Substitutions in a minibinder against FliS

An arginine stands out from one helix of the flagellar secretion chaperone FliS, beside a patch of leucine, isoleucine and methionine side chains. This site, along with the target's N-terminal helix and the loop after it, was the docking surface for a four-helix minibinder of 83 residues. All structures and binding effects described here came from computation rather than experiment.

Target, FliS: MMYGAKAYAQVGLETGINSASPHGLIVMLYEGAIEAIRKAKIYLEMQNIEMKTKSVDKALRIIKDGLTASLDVNAGGALAQQLLSLYDYIGKELILANAQNSPERMDTCIALLDDLRTAWLEIGQTATKS

Starting binder: SPFKGYTPREKRVFETMLNFLRPYFKSEKDYEEFKKFAQGLSPKENKEAMREVYRELAKRGKAGGLSGEQLLRIFDVLLDENL

Backbone model:
């Protein structure tokens, strides 16, 4: 007998368990944003302004709707507030990079996201330690 | 065959979502049954299935230090087409 997804969850999921690290999900968000900006650089080099802008918009959406939305600024203390400020800075810098067609500013955004990806792995890490 | 018709990125996203869920199932058997069910779905069907499972997970409290609302937002971003 086949169950729907809701039935599998209702029968199979535990209650009140908090054990897995979300770092895999967050790393995918950073990687997605970095990839989108790298594609924007390629499209800019090709003089394809339409696709460059679309790629930047994807990166901005990942930062806003993924990374920023994943923060608990009310319960996360100083680190969550620092990440919120840094995501806001990266978003603003990326908007400026897009408006100015500046691959140098895109590189700055990529470097910041990669640094944050590395730091995030260190903060939330458990995958390689146990 | 699991994930028939998926792009490579879709497979990686859904595999990551499934792996995140594994420790929240009562048993490995329950998890494997759900995994087989999900692997047989089309990408569109799997998106809806994962949304339902993550809604049920959210009712049970935080997972990985994230609220259910935060997990659903991450899910929506990861599964947005052409990301």
């Amino acid at each position: 007998m086949m169950y729907g997804a809701k039935a599998y969850a209702q029968v199979g999921l535990e209650t009140g368990i908090n054990s897995a690290s979300p770092h895999g999900l967050i790393v995918m968000l950073y990687e997605g944003a970095i990839e989108a900006i790298r594609k924007a650089k390629i499209y800019l080099e090709m003089q394809n302004i339409e696709m460059k802008t679309k790629s930047v918009d994807k990166a901005l959406r990942i930062i806003k709707d993924g990374l920023t939305a994943s923060l608990d600024v009310n319960a996360g203390g100083a680190l969550a507030q620092q990440l919120l400020s840094l995501y806001d800075y990266i978003g603003k810098e990326l908007i400026l990079a897009n408006a100015q067609n500046s691959p140098e500013r895109m590189d700055t955004c990529i470097a910041l996201l990669d640094d944050l990806r590395t730091a995030w792995l260190e903060i939330g890490q458990t995958a390689t330690k146990s | 065959s699991p994930f028939k018709g998926y792009t490579p990125r879709e497979k990686r996203v859904f595999e990551t979502m499934l792996n995140f869920l594994r420790p929240y199932f009562k048993s490995e058997k329950d998890y494997e049954e759900f995994k087989k069910f999900a692997q047989g779905l089309s990408p569109k069907e799997n998106k809806e299935a994962m949304r339902e499972v993550y809604r049920e997970l959210a009712k049970r409290g935080k997972a990985g230090g994230l609220s259910g609302e935060q997990l659903l937002r991450i899910f929506d971003v990861l599964l947005d087409e052409n990301l």

Each variant was compared with the parent sequence, meaning the best design up to that point. Target residues are marked as FliS or target, and all others belong to the binder.

1. The first substitution, N82L, lay at the end of helix 4, where the asparagine only grazed FliS K58. Predicted affinity rose sharply, and this variant became the parent sequence. The leucine settled against target M28, G32 and I62, and neighbouring E81 gained contact with target R61. A nonpolar side chain probably suited this greasy patch better than an amide, which is costly to withdraw from water.

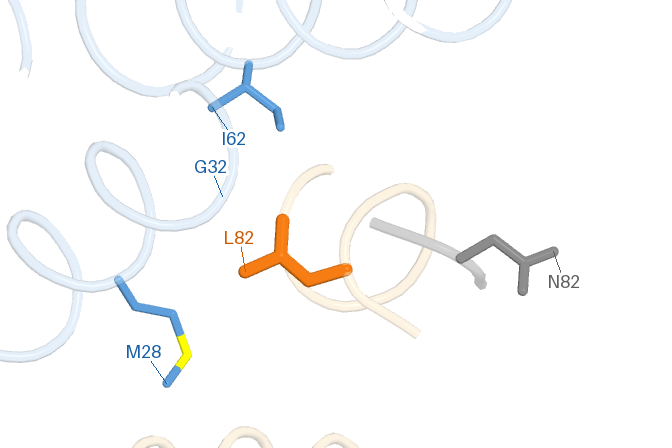
N82L beside FliS M28, G32 and I62, with the old binder overlaid on the new pose, the old side chain gray, the new one orange and target residues blue. Throughout, dashed lines are the polar contacts of just the one model drawn; only those that persist from model to model count as bonds in the text.

2. Y24K, A49L and E81D came together. Y24 had touched FliS I17 and A20 and hydrogen-bonded to the target backbone, A49 had brushed target A5, and E81 had lain against target K58, R61 and I62, forming a salt bridge with the arginine. Predicted affinity fell steeply. K24 lost A20, L49 leaned on A5, and the shorter D81 kept the salt bridge but no longer rested along R61. Either loss could have contributed.

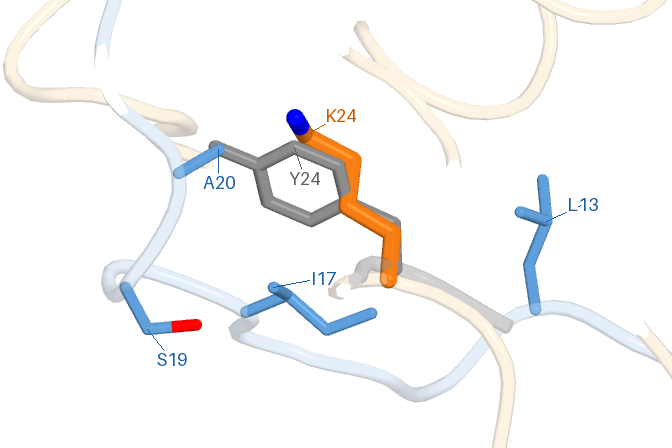
Y24K with FliS L13, I17, S19 and A20.

3. E81A, on its own, trimmed the helix 4 glutamate that spanned FliS K58, R61 and I62. The result was a large fall in predicted affinity. Alanine retained the backbone hydrogen bond to target K58 and the contact with I62, but gave up the salt bridge and its side-chain contacts with both basic residues. Charge, reach or both apparently mattered.

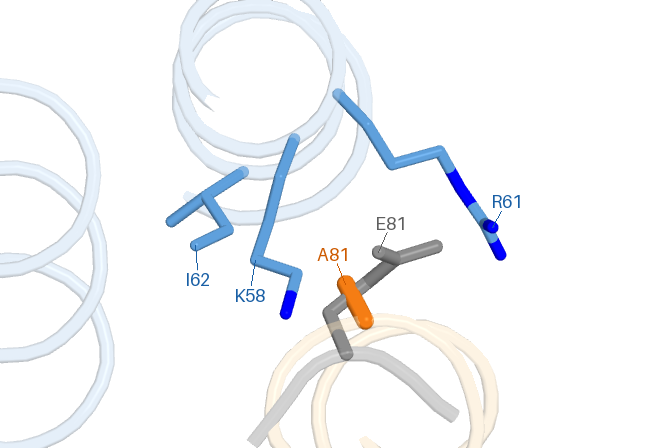
E81A with FliS K58, R61 and I62.

4. This variant combined K26N, F37L and L66Q. Loop residue K26 had run along FliS V11 to E14, F37 in helix 2 had covered the target's N-terminus as far as Y8, and loop residue L66 had touched target P22 and S70. Predicted affinity fell. N26 held only target E14, with a hydrogen bond, L37 made glancing contacts, and Q66 had no lasting partner. Reduced nonpolar burial was a plausible cause, though no single substitution could be blamed.

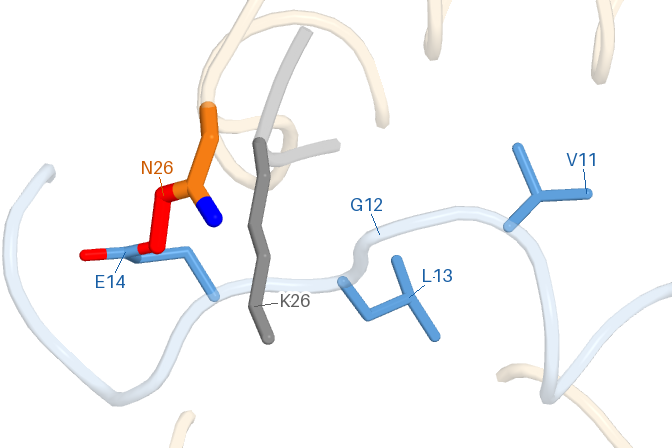
K26N with FliS V11, G12, L13 and E14.

5. R60K exchanged one basic residue for another in helix 3, where the arginine had touched FliS L13 and made hydrogen bonds to the backbone at target A9 and G16. Predicted affinity rose, and K60 entered the parent sequence. The lysine kept L13 and added contact and a backbone hydrogen bond with target T15, which Y24 and L57 now reached too. The slimmer side chain may have let this target loop settle differently.

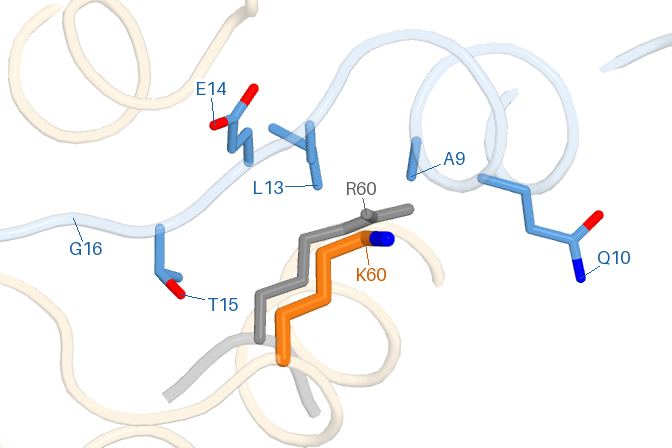
R60K with FliS A9 and the neighbouring loop, including L13, T15 and G16.

6. L78I, D80L and E81R all altered helix 4. L78 had rested on FliS L25 and L29, while both acidic residues had formed salt bridges with target R61. A steep drop in predicted affinity followed. I78 traded L29 for target M28, L80 made no persistent contact, and R81 put a positive charge beside R61. Replacing attraction with repulsion probably hurt, although the share of each substitution was unknown.

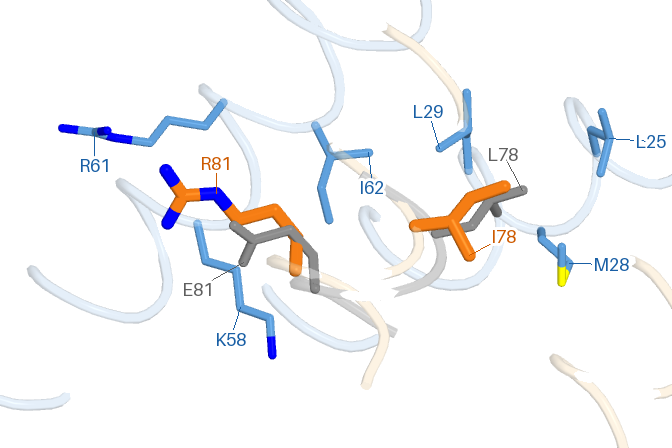
E81R and L78I with FliS L25, M28, L29, K58, R61 and I62.

7. L82F enlarged the residue lying against FliS M28, G32 and I62. Predicted affinity was essentially unchanged, so the leucine stayed. The ring kept those partners and added target L29, but V77 lost that same residue and L78 lost target L25. The patch seemed to accept either hydrophobic side chain, with extra bulk merely redistributing contacts.

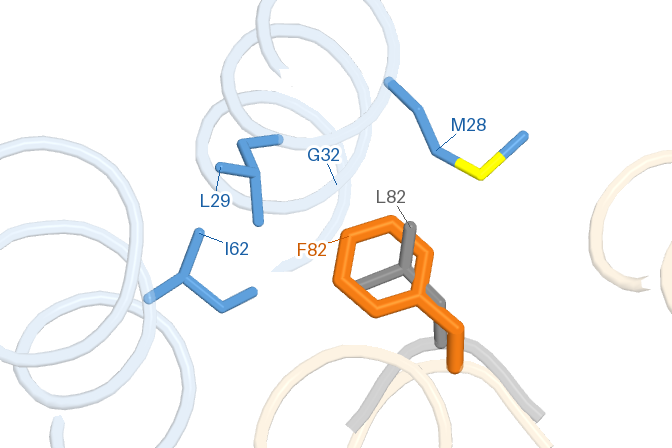
L82F with FliS M28, L29, G32 and I62.

8. K26R, F75W and E81L were made together, replacing the lysine along the FliS V11 to E14 loop, a helix 4 phenylalanine on target L25, and the glutamate paired with target R61. Predicted affinity fell by a wide margin. R26 kept its backbone hydrogen bonds but lay against less of the loop, and W75 still met L25. L81 touched R61 without being able to pair with its charge, and the D80 salt bridge also disappeared. Those electrostatic losses were a likely, though not isolated, cause.

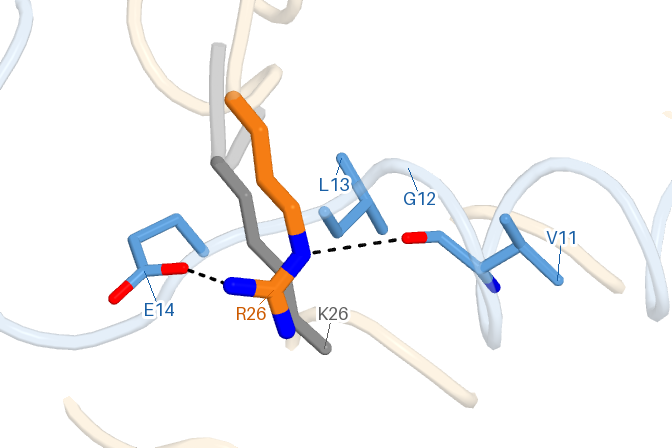
K26R with FliS V11, G12, L13 and E14.

9. E52S removed a helix 3 carboxylate that was only loosely in touch with FliS A5 and K6. Predicted affinity held about level, and the parent sequence was retained. Serine was similarly marginal, skimming target K6 and A9. An acid near a lysine apparently offered little without a steady pairing.

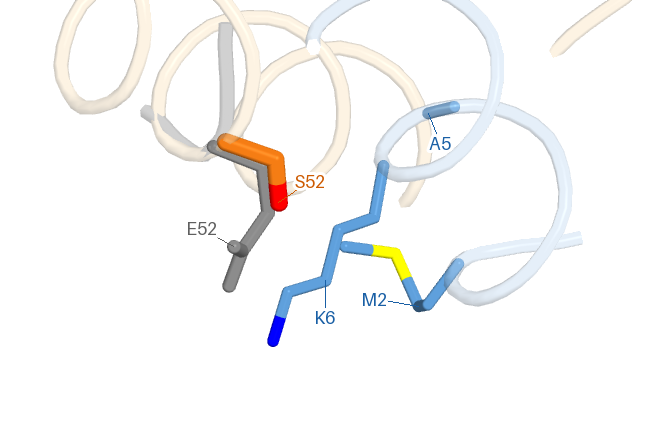
E52S with FliS M2, A5 and K6.

10. E81Q put a neutral amide of nearly the same shape in place of the carboxylate facing FliS R61. Predicted affinity dropped sharply. Glutamine preserved the contacts with target K58, R61 and I62 and the backbone hydrogen bond, but the salt bridge was gone, as was that of D80. Because shape was conserved, this was the clearest evidence that the negative charge itself mattered.

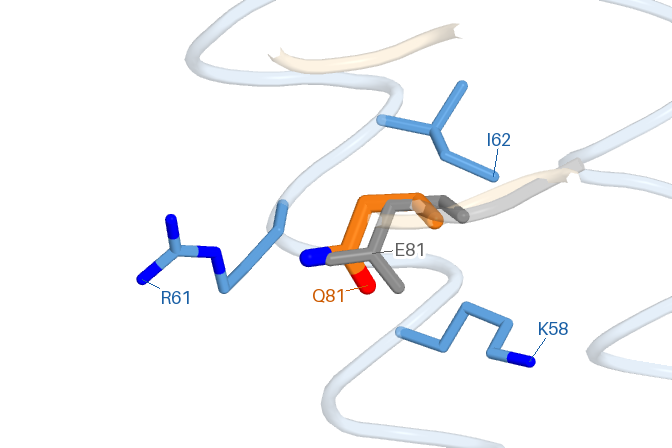
E81Q with FliS K58, R61 and I62.

11. R9K and P23A in helix 1 were combined with G40S in helix 2. R9 had formed a salt bridge with FliS E35, P23 had touched target A20, and G40 had no regular partner. Predicted affinity rose, and all three passed into the parent sequence. K9 kept the salt bridge, A23 only brushed the target loop, and S40 stayed clear of the interface. V53 gained target Y8, while K26 lost its backbone hydrogen bonds. The contacts did not explain the gain, though replacing proline and glycine can favor helix formation.

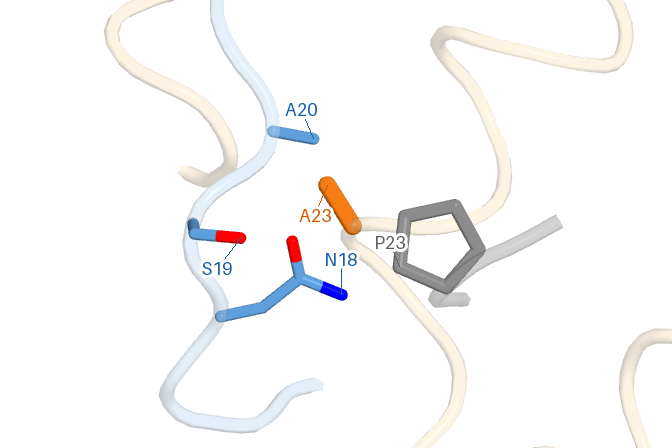
P23A with FliS N18, S19 and A20.

12. Y24W enlarged an aromatic residue in helix 1 whose only steady contact was by then a backbone hydrogen bond with FliS E14. The fall in predicted affinity was large. Tryptophan kept that bond and added contact with target A20, while V53 lost target Y8. These small shifts hardly accounted for the result, but the bulkier ring may have fitted poorly beside the loop.

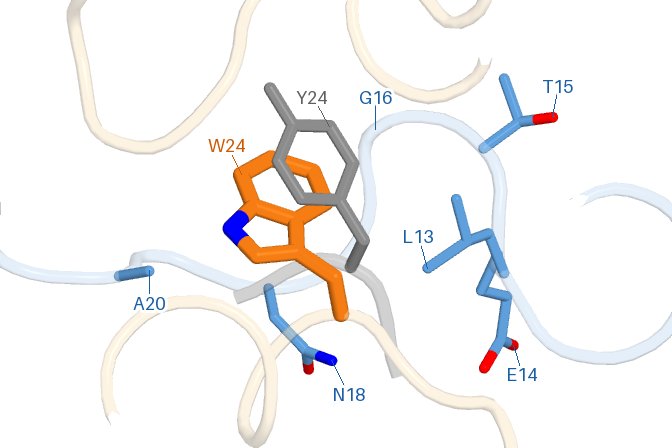
Y24W with FliS L13, E14, T15, G16, N18 and A20.

13. R22H replaced a helix 1 arginine that just reached FliS N18. There was no appreciable change in predicted affinity, and R22 was kept. Histidine made no consistent contact with the target, suggesting that this position lay at the fringe of the interface.

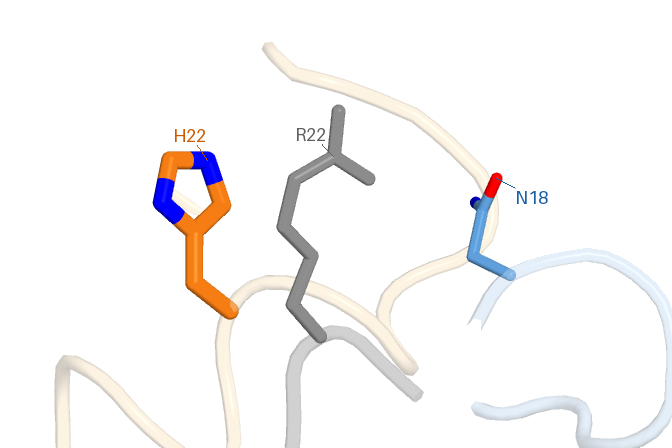
R22H with FliS N18.

14. A38I was joined by D80E and E81S. A38 in helix 2 had sat against FliS Y8, D80 was now only weakly in contact with target R61, and E81 still formed its salt bridge there. Predicted affinity declined. I38 lost Y8, E80 remained peripheral, and S81 kept only target I62. The neighbouring acid seemed unable to stand in for E81, although the lost Y8 contact may also have counted.

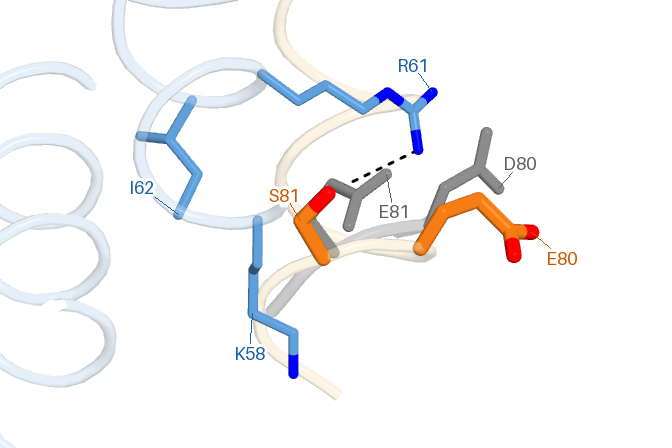
E81S and D80E with FliS K58, R61 and I62.

15. Q70M changed a helix 4 glutamine that hydrogen-bonded to the backbone of FliS A69 and L71. Predicted affinity fell. Methionine only skimmed those residues and target D72. Exposed backbone at the end of a target helix favors a polar partner, so the missing amide was the likely reason.

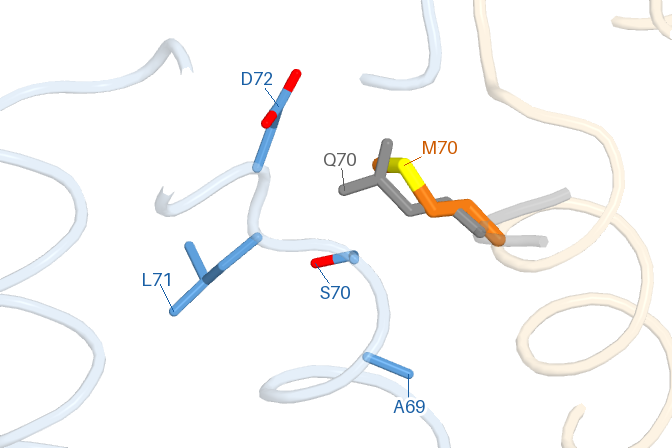
Q70M with FliS A69, S70, L71 and D72.

16. F34Y, F37H and E81N altered two helix 2 rings resting on FliS Y8 and the glutamate paired with target R61. This variant also lowered predicted affinity. Both new rings kept Y8, and H37 added target G4 and A5. N81 offered R61 a neutral hydrogen bond in place of the salt bridge, which probably contributed, though the more polar rings may have too.

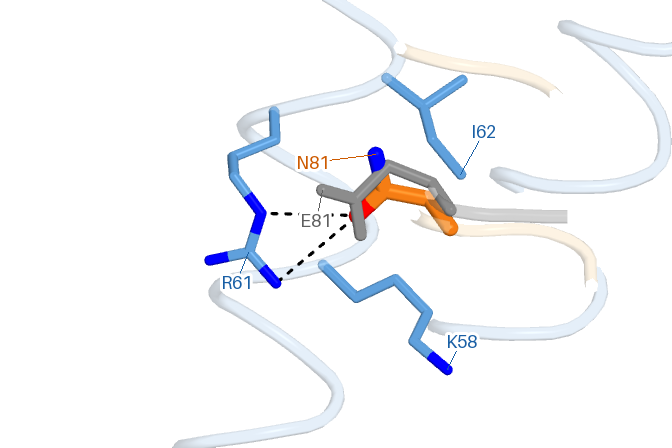
E81N with FliS K58, R61 and I62.

The best design overall was variant 11, carrying R9K, P23A, G40S, R60K and N82L. Its predicted affinity was far above that of the starting binder, and its interface was modelled with confidence.

Final binder: SPFKGYTPKEKRVFETMLNFLRAYFKSEKDYEEFKKFAQSLSPKENKEAMREVYRELAKKGKAGGLSGEQLLRIFDVLLDELL

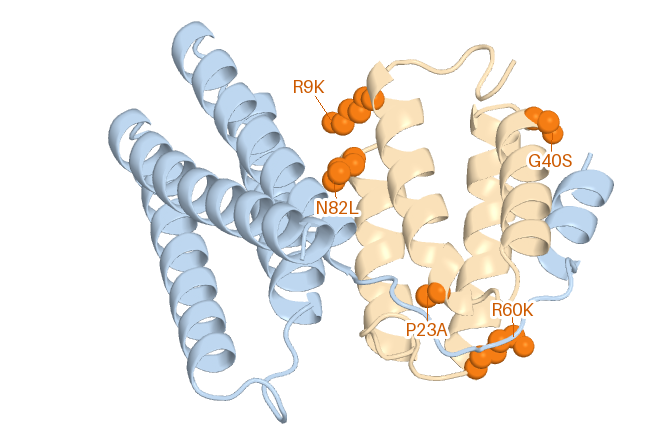
The final complex, with FliS pale blue, the binder pale orange and side chains that differ from the start as orange spheres.

The predictions favored a binder whose helix 4 matched both charge and nonpolar surface. Position 81 called for glutamate opposite FliS R61, and position 82 for leucine or phenylalanine against target M28, G32 and I62. Position 70 preferred glutamine, able to hydrogen-bond to the target backbone. Around these, T16, F20, I74, F75, V77 and L78 covered the hydrophobic face that includes target L25, and F34, F37, A38 and V53 surrounded target Y8, although none was tested alone.

Lysine was favored over arginine at position 60, even though it had no steady contact in the final model, and tyrosine over tryptophan at 24. Positions 22 and 52 tolerated the substitutions tried. The predictions argued for avoiding a neutral or positive residue at 81, a small polar one at 82, extra bulk at 24 and a nonpolar one at 70.